# A minibinder for archaeal ribosomal protein uL23

The target was the archaeal large ribosomal subunit protein uL23.

Target sequence: MVLKHVLPSEKATLMIDAENKLPFVVDLRANRAEIKREVEIVFETPVKSVRTMISSKGKKKAIIEFEDEGKAKEVGTSLGIL

Starting binder sequence: SERARKIAVAFVRANSLAEFIAFLRTGMPFTDEEQRYLRNLIGLARHRIADNPDDEDLVADGREMIAEVERLLAEDDAARNQ

Co-folded model of the target and the binder:
């Protein structure tokens, strides 16, 4: 499994509402294509873009931008971070 | 569907394969939509193995997930055909 867990935060809430984006912690070994594929299969929705970064704690974070309007809010609500 | 969404949530939130499989068992017998969704997750695991054949731990983890989910689908087929 590439996706590890959602990152709940005040920043996450703002990303969801303003940008249709949802942050995840992901496997360090995962590239953007693998992350996009897993999100699209698991949540059955198209992904517009993926951005990745390494946190100061050594975790890989991915910011998922969804194609369909309001989808980040739908997924975030389902995962219990809203 | 709501059932597929619950599987997606469990997939992302589970701490282990065993925890995910235990969740799936609570939802048996599966609908046709749920069976299709689970086969798509198997396809995801196969794709990742194919992309990373030299990562022994990734391959082993993927094969275990595929085997466990395929076993559930076979059990589900038997239960549905009683």
């Amino acid at each position: 499994m590439v996706l590890k867990h959602v990152l709940p935060s005040e920043k996450a809430t703002l990303m969801i509402d303003a940008e249709n984006k949802l942050p995840f912690v992901v496997d360090l070994r995962a590239n953007r294509a693998e992350i996009k594929r897993e999100v699209e299969i698991v949540f059955e929705t198209p992904v517009k873009s993926v951005r990745t970064m390494i946190s100061s704690k050594g975790k890989k974070k991915a910011i998922i931008e969804f194609e369909d309007e309001g989808k980040a809010k739908e997924v975030g609500t389902s995962l219990g971070i809203l | 569907s709501e059932r597929a969404r619950k599987i997606a949530v469990a997939f992302v939130r589970a701490n282990s394969l065993a925890e995910f499989i235990a969740f799936l068992r609570t939802g048996m017998p599966f609908t046709d939509e749920e069976q299709r969704y689970l086969r798509n997750l198997i396809g995801l695991a196969r794709h990742r193995i194919a992309d990373n054949p030299d990562d022994e731990d990734l391959v082993a983890d993927g094969r275990e997930m595929i085997a466990e989910v395929e076993r559930l689908l076979a059990e589900d087929d038997a239960a549905r055909n009683q």

All structures, and all judgments of whether binding rose, fell or held steady, were computed rather than measured.

## The face of helix 1 and the end of helix 3

The first trial made the substitution Val12Trp in helix 1 of the binder, where valine had rested against target Phe43 and Leu79. The sequence containing Val12Trp was predicted to bind far more loosely than the starting design. It could not be placed on the target with confidence. The large indole ring probably did not fit a space that had suited valine, and Val12 was retained.

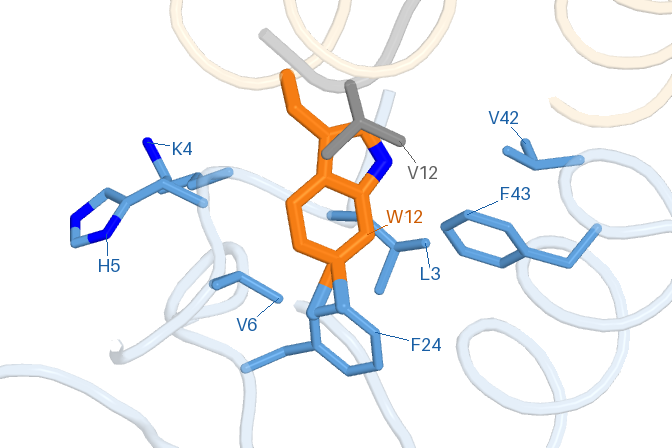
Val12Trp, with the old side chain in gray, the new one in orange, and target residues including Leu3, Phe24, Val42 and Phe43 in blue. Each close-up shows one of several predicted models, with close polar atoms joined by dashes; a bond that most other predictions lack is treated as absent in the text.

Trial 2 introduced Asn52Ile in the loop after binder helix 3, replacing an asparagine that hydrogen-bonded to target Glu34. The substitution was a large setback for predicted binding, and the starting design stayed in place. No reliable model of the complex emerged. Isoleucine has no side-chain hydrogen-bond donor, so the loss of the link to Glu34 was one likely cause; its branched shape may also have strained the loop.

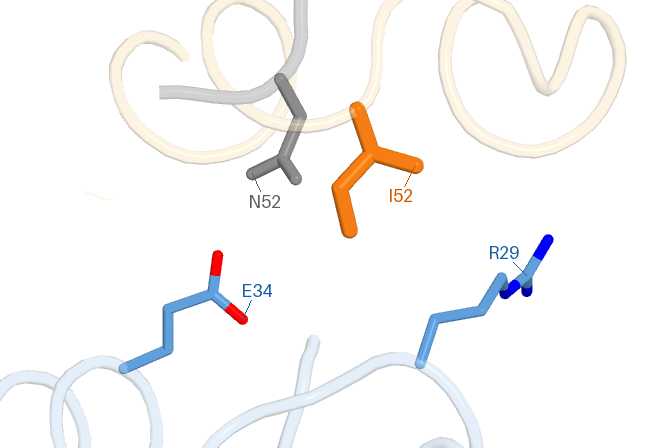
Asn52Ile with target Arg29 and Glu34.

Trial 3 tested His47Val in binder helix 3, where histidine lay against target Arg37. The computed verdict was a binder about equivalent to the starting design, and the substitution was not kept. Valine only grazed Arg37, while elsewhere binder Met65 came into contact with target Met1. Perhaps the histidine contact contributed little, or the new contact made up for it.

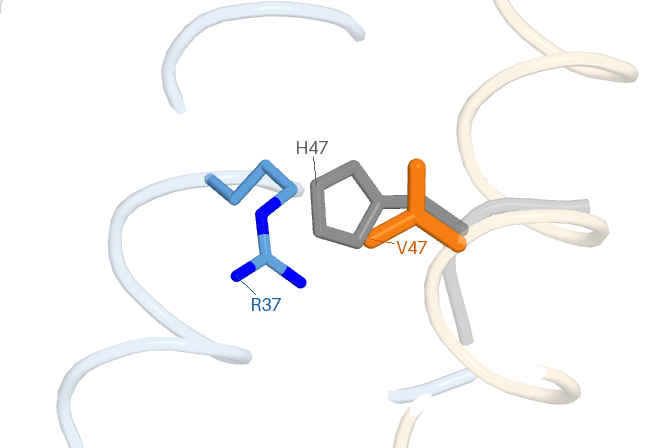
His47Val beside target Arg37.

## Around target Ser78, Leu79 and Arg29

Trial 4 made Arg13Gln in binder helix 1, where arginine donated a hydrogen bond to the backbone of target Leu79. According to the prediction, the variant bound better than the starting design, and it became the best design so far. Glutamine kept the hydrogen bond and also nestled against Leu79, although the salt bridge between binder Arg5 and target Glu74 was lost. The shorter, neutral side chain seemed to fit more closely beside the leucine.

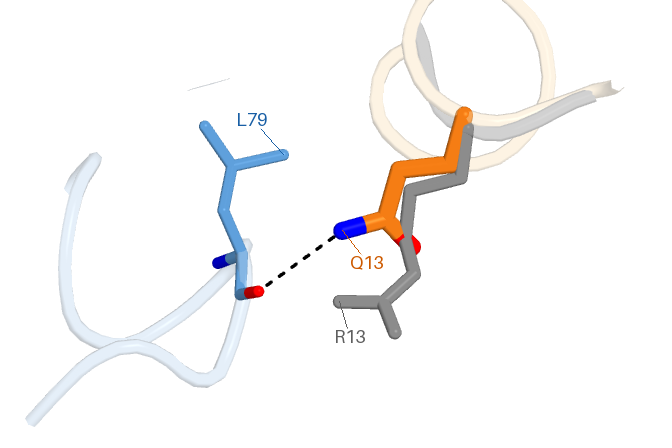
Arg13Gln beside target Leu79.

Trial 5 changed the same position with Gln13Ile, replacing the glutamine that both touched and hydrogen-bonded to target Leu79. This sequence was predicted to bind more loosely than the best design so far, so Gln13 stayed. Isoleucine made no lasting contact with the target. The position apparently needed a polar group able to reach the backbone, which a hydrocarbon side chain could not supply.

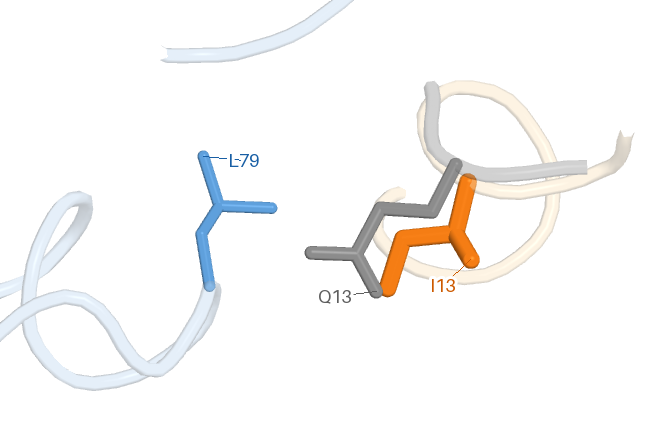
Gln13Ile with target Leu79.

Trial 6 placed Leu58Asp in binder helix 4, where leucine had only brushed target Arg29. Introduced into the best design so far, it was a severe setback for modelled binding and was dropped. The binder's position on the target became uncertain. So light a contact did not explain so large an effect; leucine may have supported the binder's own fold, a role poorly suited to a charged residue with low helix propensity.

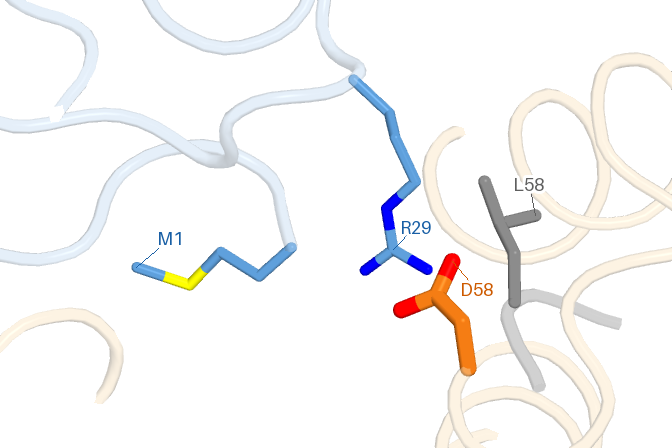
Leu58Asp with target Met1 and Arg29.

Trial 7 tested Arg5His in binder helix 1, where arginine by then made only glancing contact with target Ser78. The variant was computed to be roughly as good a binder as the best design so far, and Arg5 was kept. Histidine lay against Ser78 and hydrogen-bonded to it. Meanwhile, binder Arg48 gained a hydrogen bond to the backbone of target Met1 and lost its salt bridge with target Glu34. The gains and the loss may have cancelled.

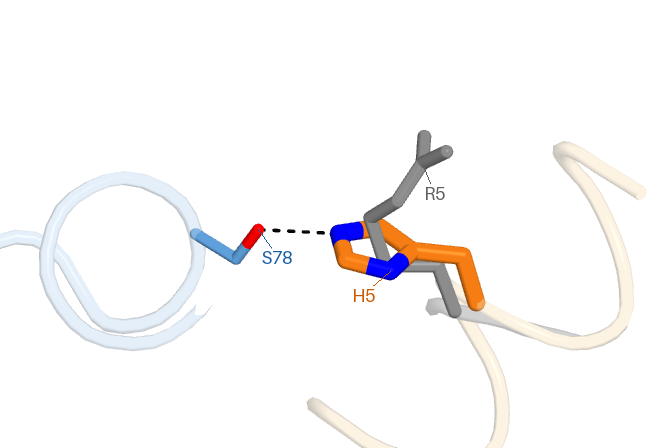
Arg5His beside target Ser78.

## Charged residues in and beyond helix 3

Trial 8 combined Glu33Arg in binder helix 3 with Asp55Glu in the following loop. Glu33 had no persistent partner, though it had been near target Glu44 in the starting design, and Asp55 formed a salt bridge with target Arg29. The prediction had this variant binding better than the best design so far, and both substitutions were carried forward. Arg33 formed a salt bridge with Glu44, and Glu55 preserved the one with Arg29. The new charge pair was a plausible source of the gain, but neither substitution was tested alone.

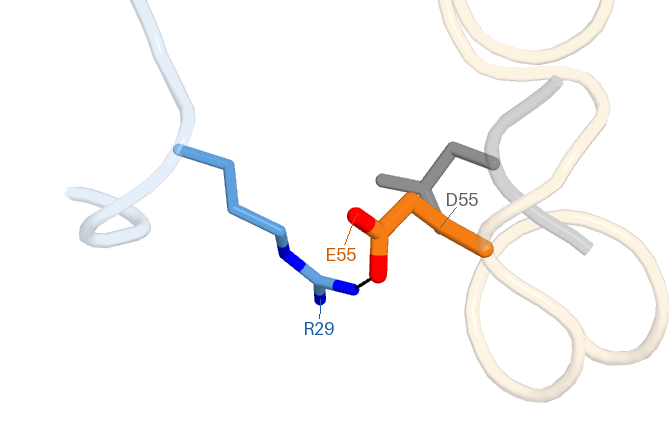
Asp55Glu beside target Arg29.

Trial 9 paired Gly43Ala with Arg48Phe, both in binder helix 3. Gly43 had no regular contact with the target, whereas Arg48 lay against target Val2, formed salt bridges with Asp27 and Glu34, and sat near the like charge of Arg29. The sequence containing both was predicted to bind far more loosely than the best design so far and was set aside. Ala43 still had no partner. Phe48 touched Val2 and Glu34 but could form no salt bridges, and binder Asp51 no longer sat close to Glu34. Removing a positive charge from between two acidic residues was the likelier cause, although the alanine could not be excluded.

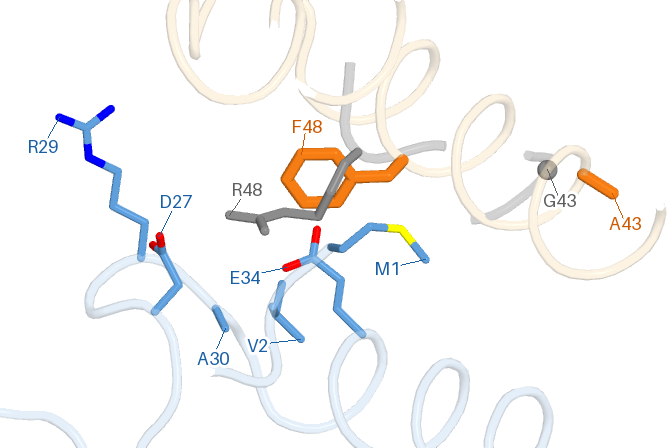
Arg48Phe and Gly43Ala with target residues including Val2, Asp27, Arg29 and Glu34.

## The surface around target Ile41 and Val42

Trial 10 made Val9Asp and Phe11Ile in binder helix 1. Val9 had rested on target Ser78 and Leu79, and Phe11 on target Met1 and Val42. Together the substitutions were a large setback for predicted binding relative to the best design so far, and neither was kept. The complex could not be modelled reliably. Burying a carboxylate against leucine, losing the broad aromatic ring, or both may have disrupted the packing.

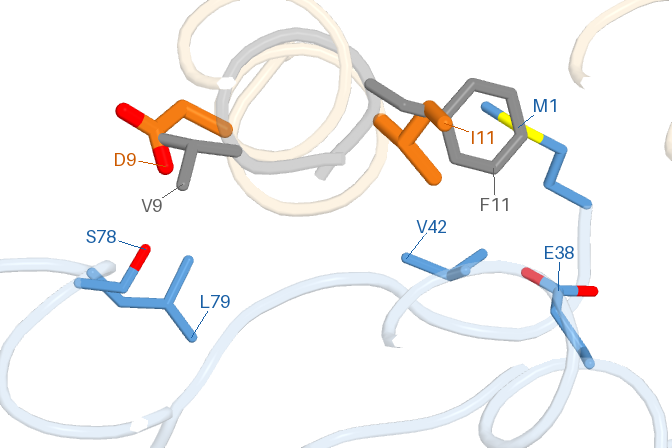
Val9Asp and Phe11Ile with target Met1, Glu38, Val42, Ser78 and Leu79.

Trial 11 introduced Asn40Tyr in binder helix 3, where asparagine just reached target Ile41. The computed verdict was a binder greatly impaired against the best design so far, and Asn40 remained. No convincing arrangement of the two proteins was found. A lightly touching residue can still have little room around it, and tyrosine was probably too large for the gap.

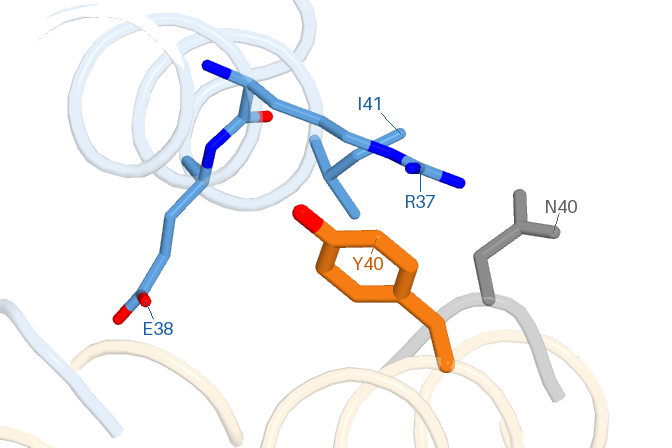
Asn40Tyr with target Arg37, Glu38 and Ile41.

Trial 12 made Leu44Lys one turn along the same binder helix, where leucine fitted against target Arg37, Glu38 and Ile41. According to the prediction, the variant bound far worse than the best design so far, and it was discarded. Its placement on the target was uncertain. Although Glu38 offered an opposite charge, the site probably acted as a nonpolar surface, formed by Ile41 and the hydrocarbon stems of its charged neighbours.

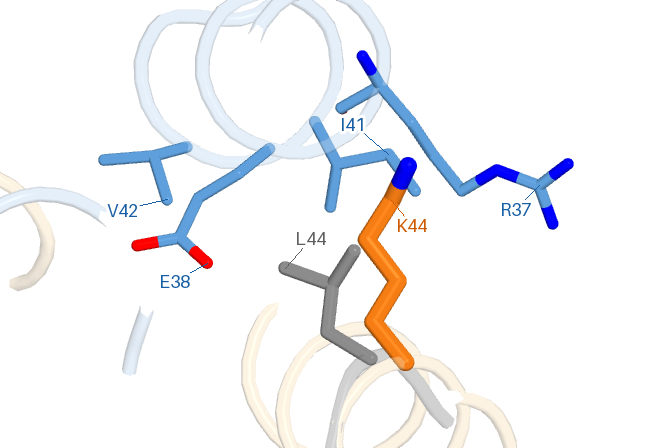
Leu44Lys, laid onto the earlier design's pose, with target Arg37, Glu38, Ile41 and Val42.

## Near target Glu44 and Arg37

Trial 13 tested Ala4Val near the start of binder helix 1, where alanine grazed target Glu44. The sequence containing Ala4Val was predicted to bind far more tightly than the best design so far, and took its place. Valine also did no more than graze Glu44, so the contacts did not explain the gain. The larger side chain may have steadied helix 1 within the binder.

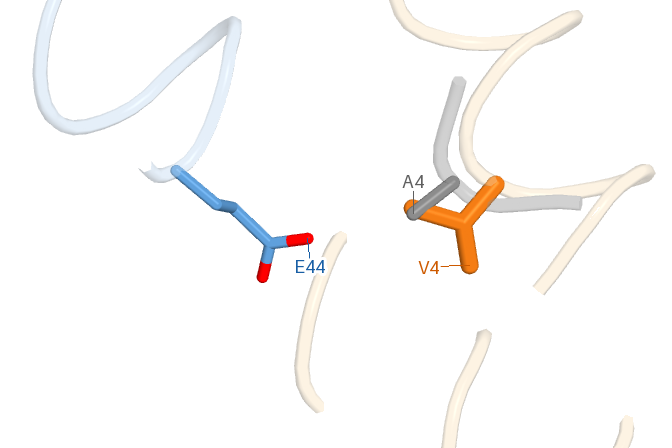
Ala4Val beside target Glu44.

Trial 14 made His47Glu, again replacing the binder histidine that lay against target Arg37. Introduced into the best design so far, it was about neutral for predicted binding and was not adopted. Glu47 formed a salt bridge with Arg37, while binder Asp51 lost its own bridge to that residue. The arginine seemed simply to have exchanged partners, and the similar result with valine suggested a tolerant position.

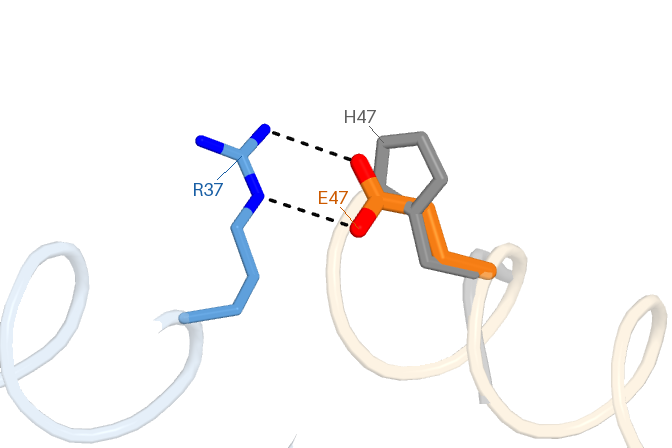
His47Glu beside target Arg37.

Trial 15 combined Asp51Pro, at the end of binder helix 3, with Glu55Phe in the loop. Asp51 had formed a salt bridge with target Arg37 while lying near the like charge of Glu34, and Glu55 had both touched and charge-paired with target Arg29. The variant was computed to be a poorer binder than the best design so far and was not kept. Pro51 only brushed Glu34, and Phe55 rested on Arg29. The loss of both salt bridges was a likely reason, and proline may have disturbed the helix end, but the two substitutions' effects could not be separated.

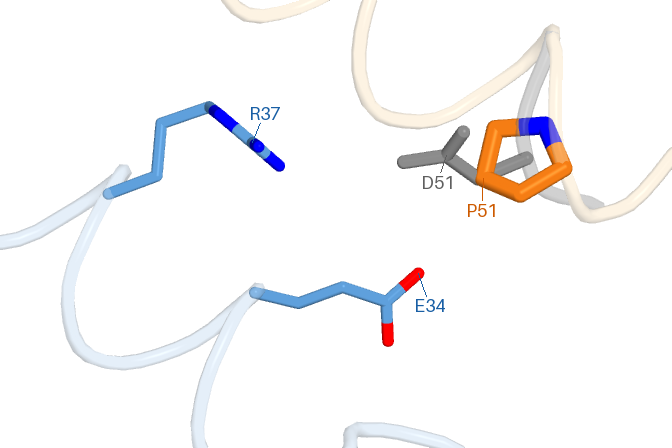
Asp51Pro with target Glu34 and Arg37.

Trial 16 made Tyr37Leu in binder helix 3. Tyrosine had hydrogen-bonded to the backbone of target Val42 and lain across Val42 and Glu44. The prediction put the variant's binding far below that of the best design so far, and Tyr37 stayed. Leucine touched target Ile41 instead. Binder Phe11 gained contact with target Glu38, but the links from binder Asp51 to target Arg37 and from binder Asn52 to target Glu34 were lost. The ring and its hydroxyl may therefore have helped to position all of helix 3.

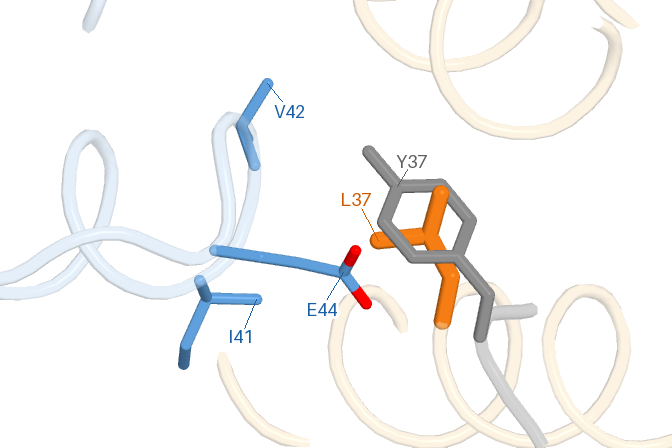
Tyr37Leu with target Ile41, Val42 and Glu44.

## The interface as a whole

The best design overall came from trial 13 and carried Ala4Val, Arg13Gln, Glu33Arg and Asp55Glu. It was predicted to bind far better than the starting design, and its interface was modelled with confidence.

Final binder sequence: SERVRKIAVAFVQANSLAEFIAFLRTGMPFTDREQRYLRNLIGLARHRIADNPDEEDLVADGREMIAEVERLLAEDDAARNQ

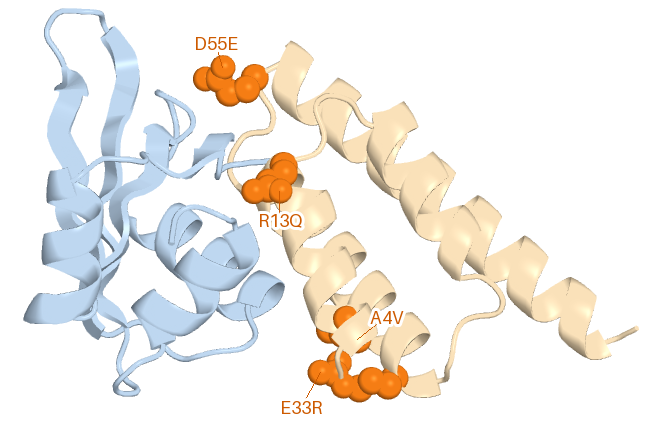
The final complex, with the target in pale blue, the binder in pale orange, and side chains that differ from the start as orange spheres.

The predictions favored a nonpolar centre, with binder Ala8, Val9, Phe11, Val12 and Leu44 covering target Met1, Ile41, Val42, Phe43 and Leu79. Binder Tyr37 and Gln13 each combined packing with a hydrogen bond to the target backbone, and valine was preferred to alanine at position 4. Around this centre, the favored design matched binder Arg33 with target Glu44, Arg48 with Asp27, Asp51 with Arg37, Asn52 with Glu34, and both Glu55 and Asp57 with Arg29. Binder positions 5 and 47 tolerated the substitutions tried.

The predictions disfavored large rings at binder positions 12 and 40, lysine in place of Leu44, aspartate in place of Leu58, and aliphatic replacements for the hydrogen-bonding residues at 13, 37 and 52. On the less direct evidence of paired substitutions, they also favored keeping Val9, Phe11 and the salt bridges at 48, 51 and 55.